# Shaping a nanobody against an Xcc1710-like domain

The target is an Xcc1710-like domain-containing protein from Pseudomonadota, and the sequence used here may be just one domain of it.

Target sequence: MKLTDDGITGANLVHSYARGQVRVAGEVIRGSCLISRDRLVRAWRPRSIAQLTEEDFEAVLALEPEIVVLGSGADQQFPDSRLLATLMSRGIGCEVMETGAACRTYNVLVSEDRRVVAALLLEDDEES

Starting nanobody: QVQLVESGGGLVQAGGSLRLSCAASGFISRIYLMRWYRQAPGKEREWVAAIGVLVGGTYYADSVKGRFTISRDNAKNTVYLQMNSLKPEDTAVYYCNVKAYLSRRGSADYWGQGTQVTVSA

Predicted complex (target, then binder):
């Protein structure tokens, strides 16, 4: 599943998204991650909205975003508003959506040369 | 040139309510964040509330959570702040803020001139 052929050279673009994984720049990541134009954090700690902490957002802030696109998993789920208040008070935009939409939104914004971070929650398979 | 204009401030007794409005005089493209701030005499300007543009999620400072409600009218680029159960410590000049991306790298930051809210004991 290809999202772009002639994307920005050296930019991290999401090439595909599926349950529990994402393909970025030819690499498959099986777990939550942070993606920006030139940085890739492969082991972002939280696996769901319920697990998010202030420390998890410090990792996001370290990437110096102007806007964060938070992919909350298969469905849109909002985190505790205190966790997002730090971003909002610093003038950093944050939009929460299901992870597939977050990948598509991230690709558009980074292709427009925006300082965007995709913070993607990729849950493990649920028990059957 | 786009200007933000706040309205709805005034004098109210503690426990009362006010609704603030913030309207832009023209079109602002590529807005990504809309916020309310306030500044009390002798204090630094502090963030009060924010609303996201794509989904409309709302966020509040702890000091106003449960009493204030931020909302927007998408068609008019107007943002509102409903303030209930007002306290004397809510007395401040309230400012509207809008952030938007420019056509190249960078962002525009729009501020209104503020509207005074005074809550008497």
């Amino acid at each position: 599943m290809k999202l772009t052929d002639d994307g920005i050279t050296g930019a991290n673009l999401v090439h595909s998204y599926a349950r529990g994984q994402v393909r970025v720049a030819g690499e498959v990541i099986r777990g939550s991650c942070l993606i920006s134009r030139d940085r890739l954090v492969r082991a972002w700690r939280p696996r769901s909205i319920a697990q998010l902490t202030e420390e998890d957002f410090e990792a996001v802030l370290a990437l110096e975003p102007e806007i964060v696109v938070l992919g909350s998993g298969a469905d849109q789920q909002f985190p505790d508003s205190r966790l997002l208040a730090t971003l909002m008070s610093r003038g950093i935009g944050c939009e929460v959506m299901e992870t597939g939409a977050a990948c598509r939104t991230y690709n558009v914004l980074v292709s427009e040369d925006r300082r965007v971070v995709a913070a993607l929650l990729l849950e493990d398979d649920e028990e059957s | 040139q786009v200007q933000l204009v706040e309205s709805g401030g005034g004098l109210v007794q503690a426990g009362g309510s006010l609704r603030l409005s913030c309207a832009a005089s023209g079109f602002i493209s590529r807005i990504y964040l809309m916020r309310w701030y306030r500044q009390a005499p002798g204090k630094e300007r502090e963030w009060v509330a924010a609303i996201g543009v794509l989904v409309g999620g709302t966020y509040y400072a702890d000091s106003v959570k449960g009493r204030f409600t931020i909302s927007r009218d998408n068609a008019k680029n107007t943002v509102y702040l409903q303030m209930n159960s007002l306290k004397p410590e809510d007395t401040a000049v309230y400012y509207c803020n809008v952030k938007a991306y420019l056509s190249r790298r960078g962002s525009a930051d729009y501020w209104g001139q503020g509207t005074q809210v005074t809550v008497s004991a």

The site spans strand residues Ile67 and Gly93 to Met97, helical stretches around Met88 and Leu109, and loops carrying Glu66 and Arg114. Numbering runs sequentially along each chain, rather than following an antibody scheme.

All structures and binding effects here come from computation, not from experiments. Each candidate makes one substitution in the current lead, the best nanobody so far, and is compared with it.

## Candidate 1: L54T

Threonine replaces Leu54 in CDR2 of the starting design, which has no reliable pose from which to read contacts. The modelled interaction gets weaker. The variant has no dependable placement either, so the cause is unclear, and the starting design remains the lead.

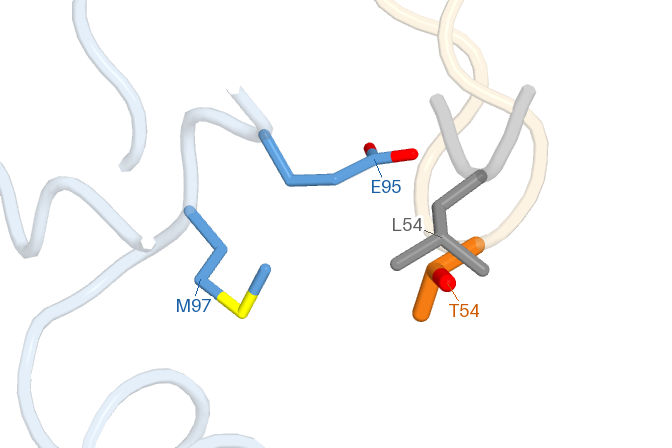
L54T near target Glu95 and Met97, with the old side chain in gray, the new one in orange and target residues in blue. Only one of the repeated predictions is pictured each time, with dashes for its possible hydrogen bonds; the description keeps to bonds found in a majority of the models.

## Candidate 2: V53K

Next door, Val53, also without defined contacts, becomes lysine. The result is a large predicted gain, and V53K is carried forward.

The nanobody now has a credible pose, with the backbone of Lys53 hydrogen bonding to target Glu95. Valine has the same backbone, so this bond alone does not explain the gain. Lysine may favor a different loop shape or suit the nearby negative charge.

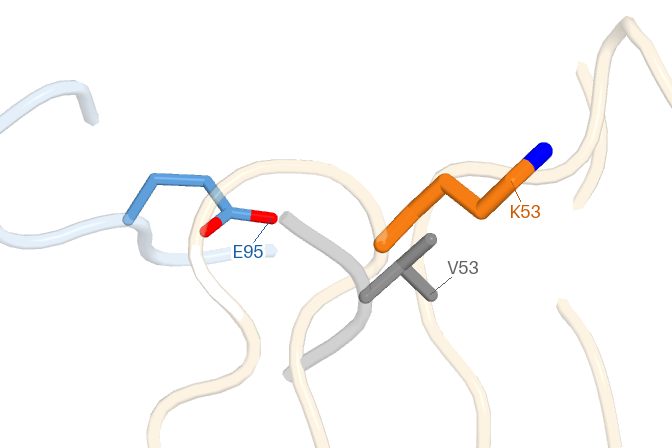
V53K beside target Glu95.

## Candidate 3: Y101R

In CDR3, Tyr101 packs against target Arg114, and this candidate swaps it for arginine. The change is strongly disfavored by the calculation, and the pose becomes uncertain. Losing the aromatic ring while placing one positive charge beside another is a plausible cause.

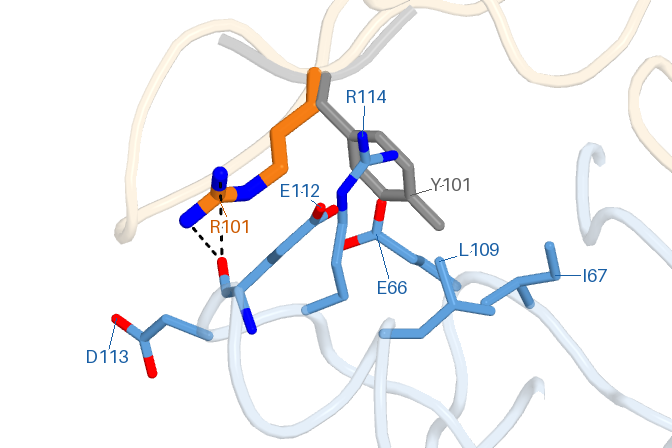
Y101R among target Glu66, Ile67, Leu109 and Arg114.

## Candidate 4: G56H

Histidine takes the place of Gly56, a CDR2 residue that only grazes target Glu95. The modelled interaction gets much weaker, with no trustworthy pose. Glycine allows backbone angles that other residues resist, and the loop may depend on them.

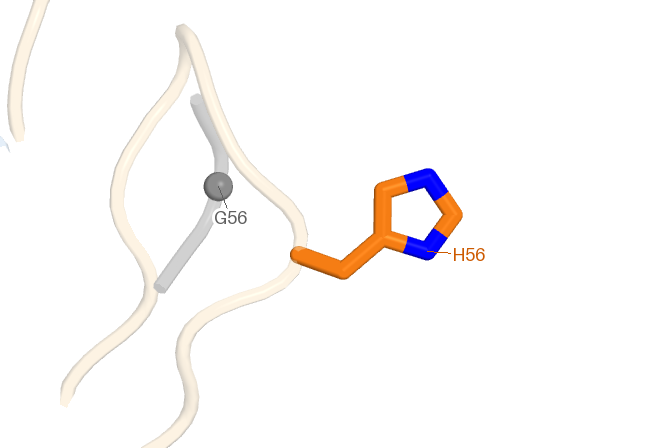
G56H, with no target residue close enough to draw.

## Candidate 5: G52H

Gly52, also in CDR2 and in faint contact with target Glu95, is changed to histidine. A large predicted loss follows, and the model no longer settles on a placement. There may be too little room for a ring between this part of the loop and the target strand.

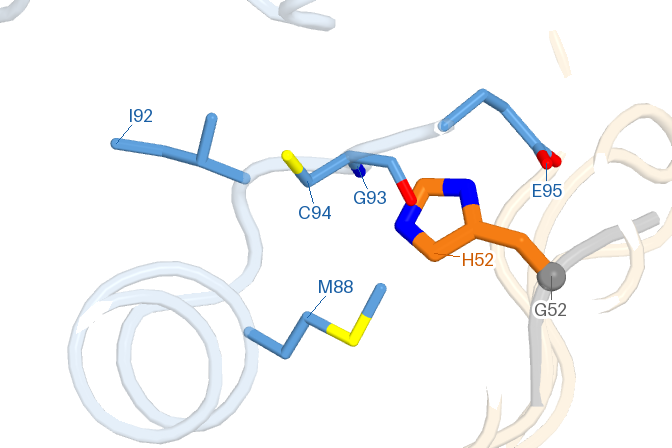
G52H laid onto the earlier design's pose, near target Met88, Cys94 and Glu95.

## Candidate 6: G56Y

Tyrosine is tried at Gly56, on the fringe of target Glu95. This is computed to be highly unfavorable and leaves the pose unresolved. As with histidine, the ring may crowd its surroundings or the backbone may lose a needed conformation.

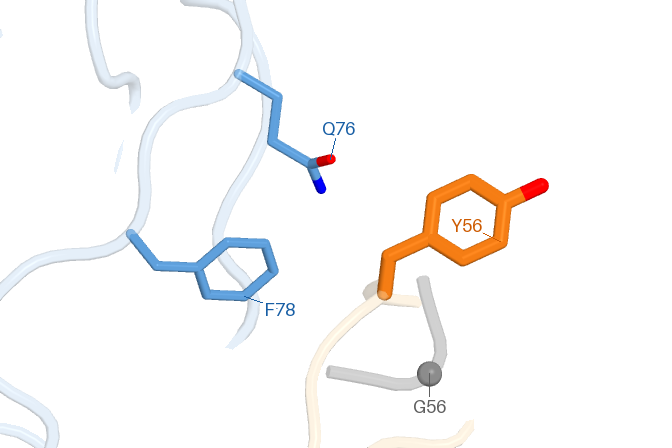
G56Y laid onto the earlier design's pose, near target Gln76 and Phe78.

## Candidate 7: L54Y

In the current lead, Leu54 packs against target Glu95 and hydrogen bonds to it through its backbone. Replacing it with tyrosine makes the modelled interaction far weaker, and no reliable pose remains. Since the smaller threonine also fares worse, albeit in the starting design, leucine's size and nonpolar character may both matter.

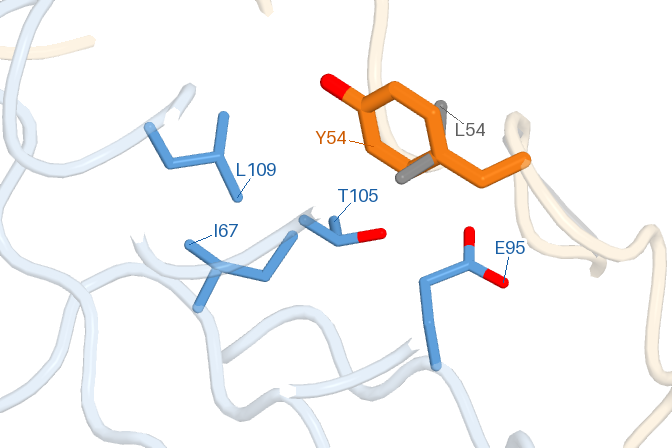
L54Y among target Ile67, Glu95, Thr105 and Leu109.

## Candidate 8: G56K

Lysine now replaces Gly56, which lightly brushes target Glu95. The calculation strongly disfavors it and gives no convincing placement. A flexible, charged chain does as poorly as the rings, suggesting that glycine itself is what the loop needs.

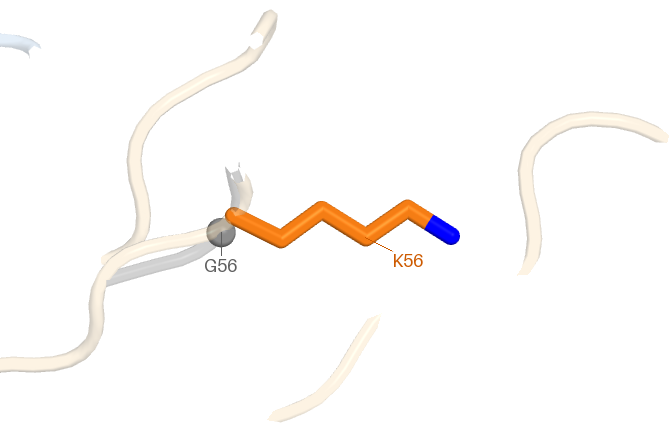
G56K, with no target residue within drawing range.

## Candidate 9: R35F

Arg35, in CDR1, hydrogen bonds to the backbone of target Met88. Substituting phenylalanine brings a large predicted loss and an uncertain pose. A rigid, nonpolar ring may fit poorly against the polar backbone at the end of this target helix.

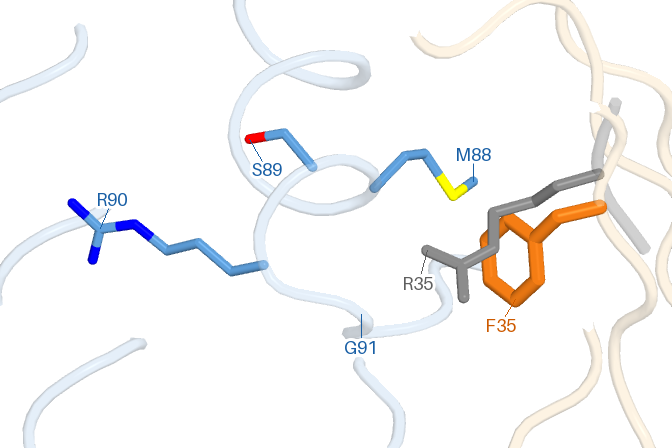
R35F beside target Met88, Ser89, Arg90 and Gly91.

## Candidate 10: L33A

Leu33 of CDR1 rests on target Met88, Gly91 and Gly93, and is trimmed here to alanine. The modelled interaction weakens sharply, and the pose is no longer dependable. Target glycines leave a shallow surface that leucine can cover but alanine probably cannot reach.

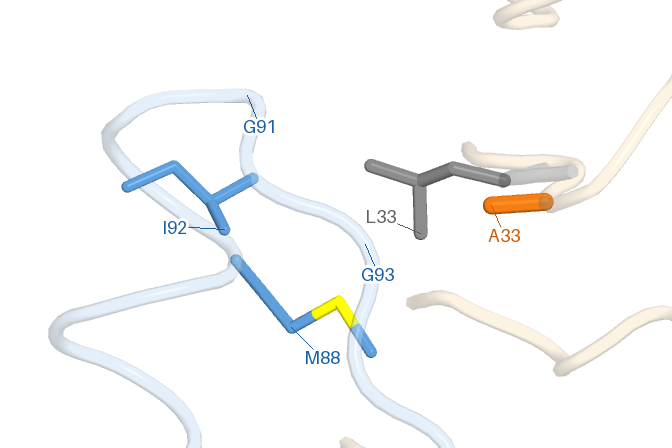
L33A facing target Met88, Gly91, Ile92 and Gly93.

## Candidate 11: K99H

Lys99 in CDR3 lies against target Gly91. Histidine in its place is computed to be very unfavorable, with no secure placement. The shorter, mostly neutral ring may be unable to reach this target loop as lysine does.

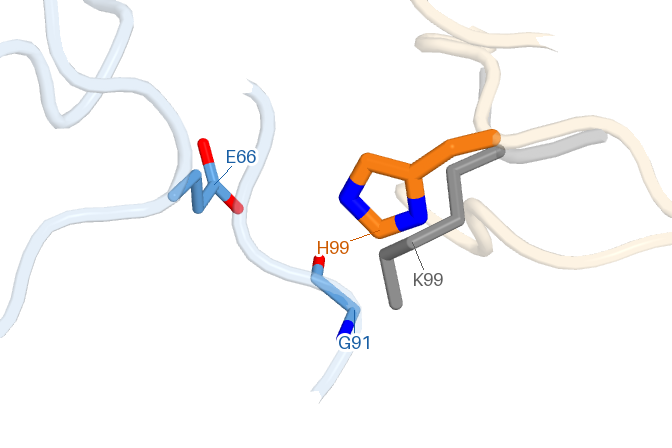
K99H laid onto the earlier design's pose, near target Glu66 and Gly91.

## Candidate 12: Y101W

Tyr101, which leans on target Arg114, becomes tryptophan. The modelled interaction gets much stronger, and Y101W joins V53K in the current lead.

Trp101 still packs against Arg114, but also reaches target Ile67 and Leu109 and hydrogen bonds to Glu66. Its broader ring probably covers the hydrophobic patch better, while its ring NH offers a donor for the acidic neighbor.

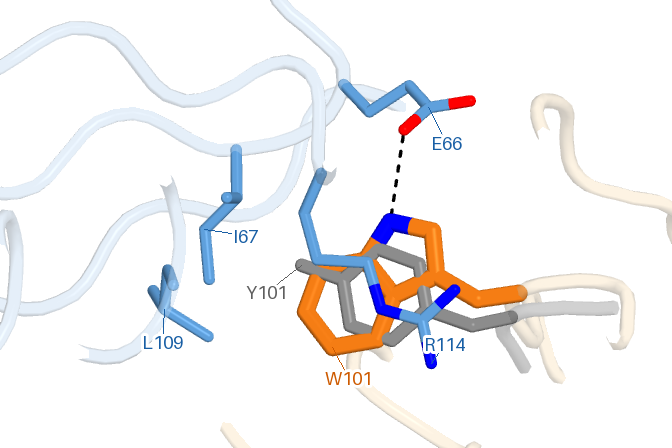
Y101W among target Glu66, Ile67, Leu109 and Arg114.

## Candidate 13: G52V

Valine replaces Gly52, which makes only glancing contact with target Glu95. The outcome is a predicted loss.

Val52 does pack against target Met88 and Glu95. Elsewhere, however, binder Tyr32 loses contact with Ile67, and binder Ser107 loses its backbone hydrogen bond to Glu66. Together with the histidine result, this suggests that bulk here pushes the nanobody out of its preferred seating.

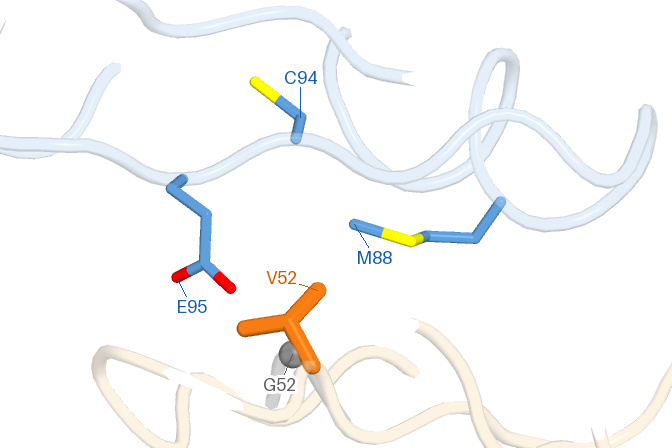
G52V beside target Met88, Cys94 and Glu95.

## Candidate 14: L33I

Leu33, covering target Met88, Gly91 and Gly93, is exchanged for its isomer isoleucine. The calculation disfavors the swap.

Ile33 keeps the glycine contacts and picks up target Ile92, but loses Met88. A close approach between binder Arg105 and target Arg37 also disappears, though relieving those like charges is evidently not enough. As with alanine, the likely cost is poorer reach toward Met88.

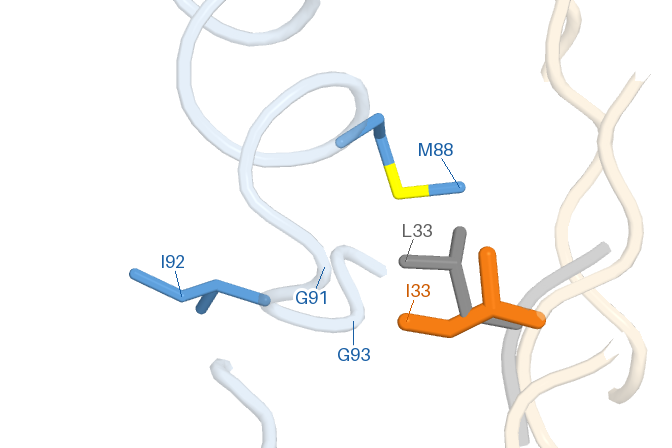
L33I facing target Met88, Gly91, Ile92 and Gly93.

## Candidate 15: V55G

Val55 in CDR2 packs against target Glu95 and makes a backbone hydrogen bond to it. With glycine here, the modelled interaction is essentially unchanged, and the lead keeps valine.

Gly55 only skims Glu95. Either valine's contacts contribute little, or added flexibility offsets their loss.

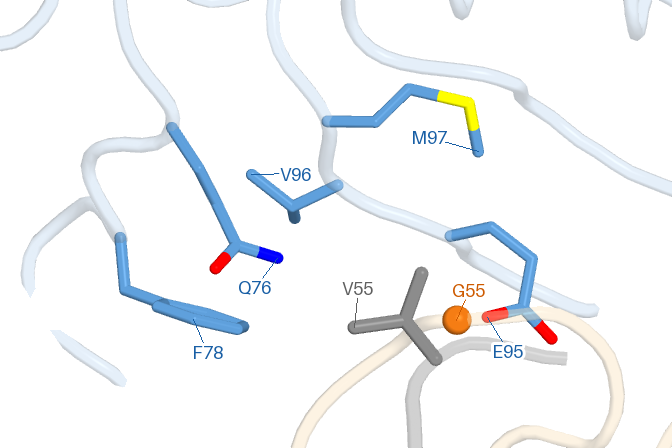
V55G near target Phe78, Glu95, Val96 and Met97.

## Candidate 16: W101D

Trp101 hydrogen bonds to target Glu66 and packs against Ile67, Leu109 and Arg114. Changing it to aspartate produces a large predicted loss and an unreliable pose.

Aspartate could in principle pair with Arg114, but it cannot cover the hydrophobic patch and may repel Glu66. With both charges disfavored here, aromatic surface appears to be the main requirement.

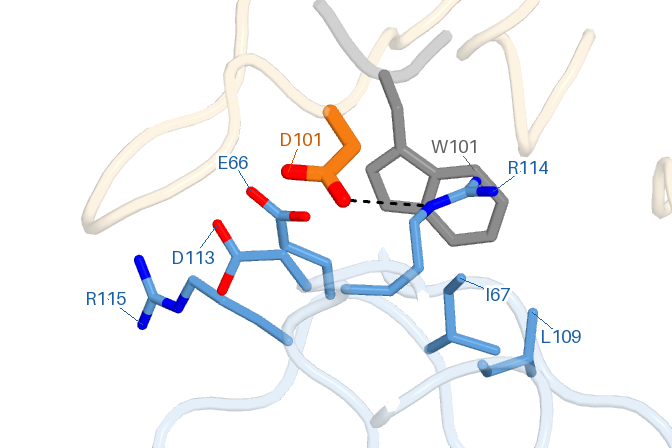
W101D among target Glu66, Ile67, Leu109 and Arg114.

## Candidate 17: R35N

Arg35, now hydrogen bonded to the backbone of target Met88 and Ser89, becomes asparagine. This is computed to be favorable, and R35N is carried forward.

Asn35 scarcely contacts Met88, but the interface shifts around it. Binder Trp47 gains packing against target Leu84, and Leu54 against Ile67 and Thr105. Meanwhile, binder Tyr32, Leu33 and Ala50 lose contact with Glu66, Gly91 and Met88, respectively. A smaller polar residue may let the nanobody settle more snugly, which would also fit the poor showing of bulky phenylalanine.

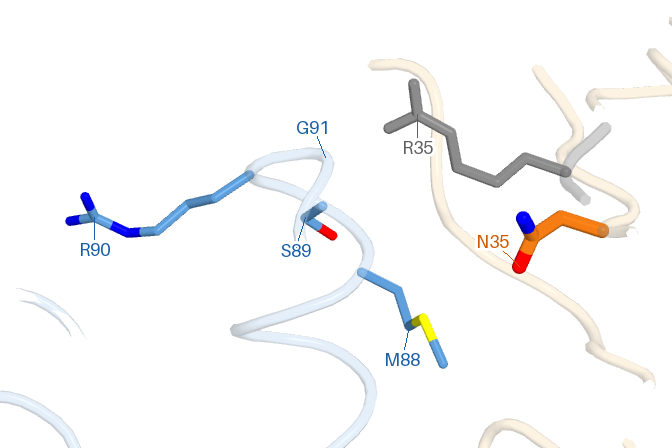
R35N beside target Met88, Ser89, Arg90 and Gly91.

## What this target wants from a binder

The best design combines V53K, Y101W and R35N. It has a confidently modelled interface and is strongly favored over the starting nanobody by the calculation.

Final nanobody: QVQLVESGGGLVQAGGSLRLSCAASGFISRIYLMNWYRQAPGKEREWVAAIGKLVGGTYYADSVKGRFTISRDNAKNTVYLQMNSLKPEDTAVYYCNVKAWLSRRGSADYWGQGTQVTVSA

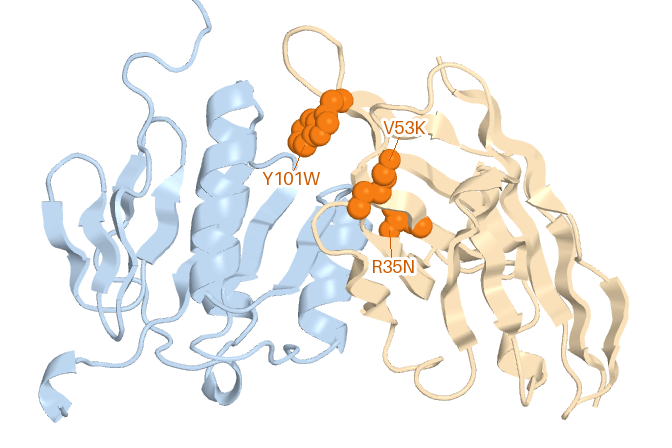
The final complex, with the target in pale blue, the binder in pale orange and the side chains changed by V53K, Y101W and R35N as orange spheres.

The predictions favor a CDR2 that lies along the target strand at Glu95, held by backbone hydrogen bonds from Lys53, Leu54, Val55 and Gly57. They prefer lysine over valine at 53, leucine at 54, and glycine at 52 and 56, while position 55 tolerates losing its side chain.

On one side of that strand, target Ile67, Leu109 and Arg114 suit a large aromatic at binder position 101, with tryptophan the best of those tried. Its hydrogen bond to Glu66 is absent from the final model, but the packing persists. On the other side, the region around target Met88 and Gly91 favors leucine at 33, a small polar residue at 35 and lysine at 99.

Other binder contacts go untested by substitution: Tyr37 and Trp47 pack against the Met88 helix, Tyr59 covers Phe78, Leu84 and Val96, and Arg105 forms a salt bridge with Asp113.

The calculations argue against added bulk at 52 or 56, charge at 101, shorter reach at 33, and the rings tried at 35, 54 and 99. They also caution against judging a residue by its own contacts: Val52 adds packing yet brings a predicted loss, while Asn35 gives up hydrogen bonds and brings a predicted gain.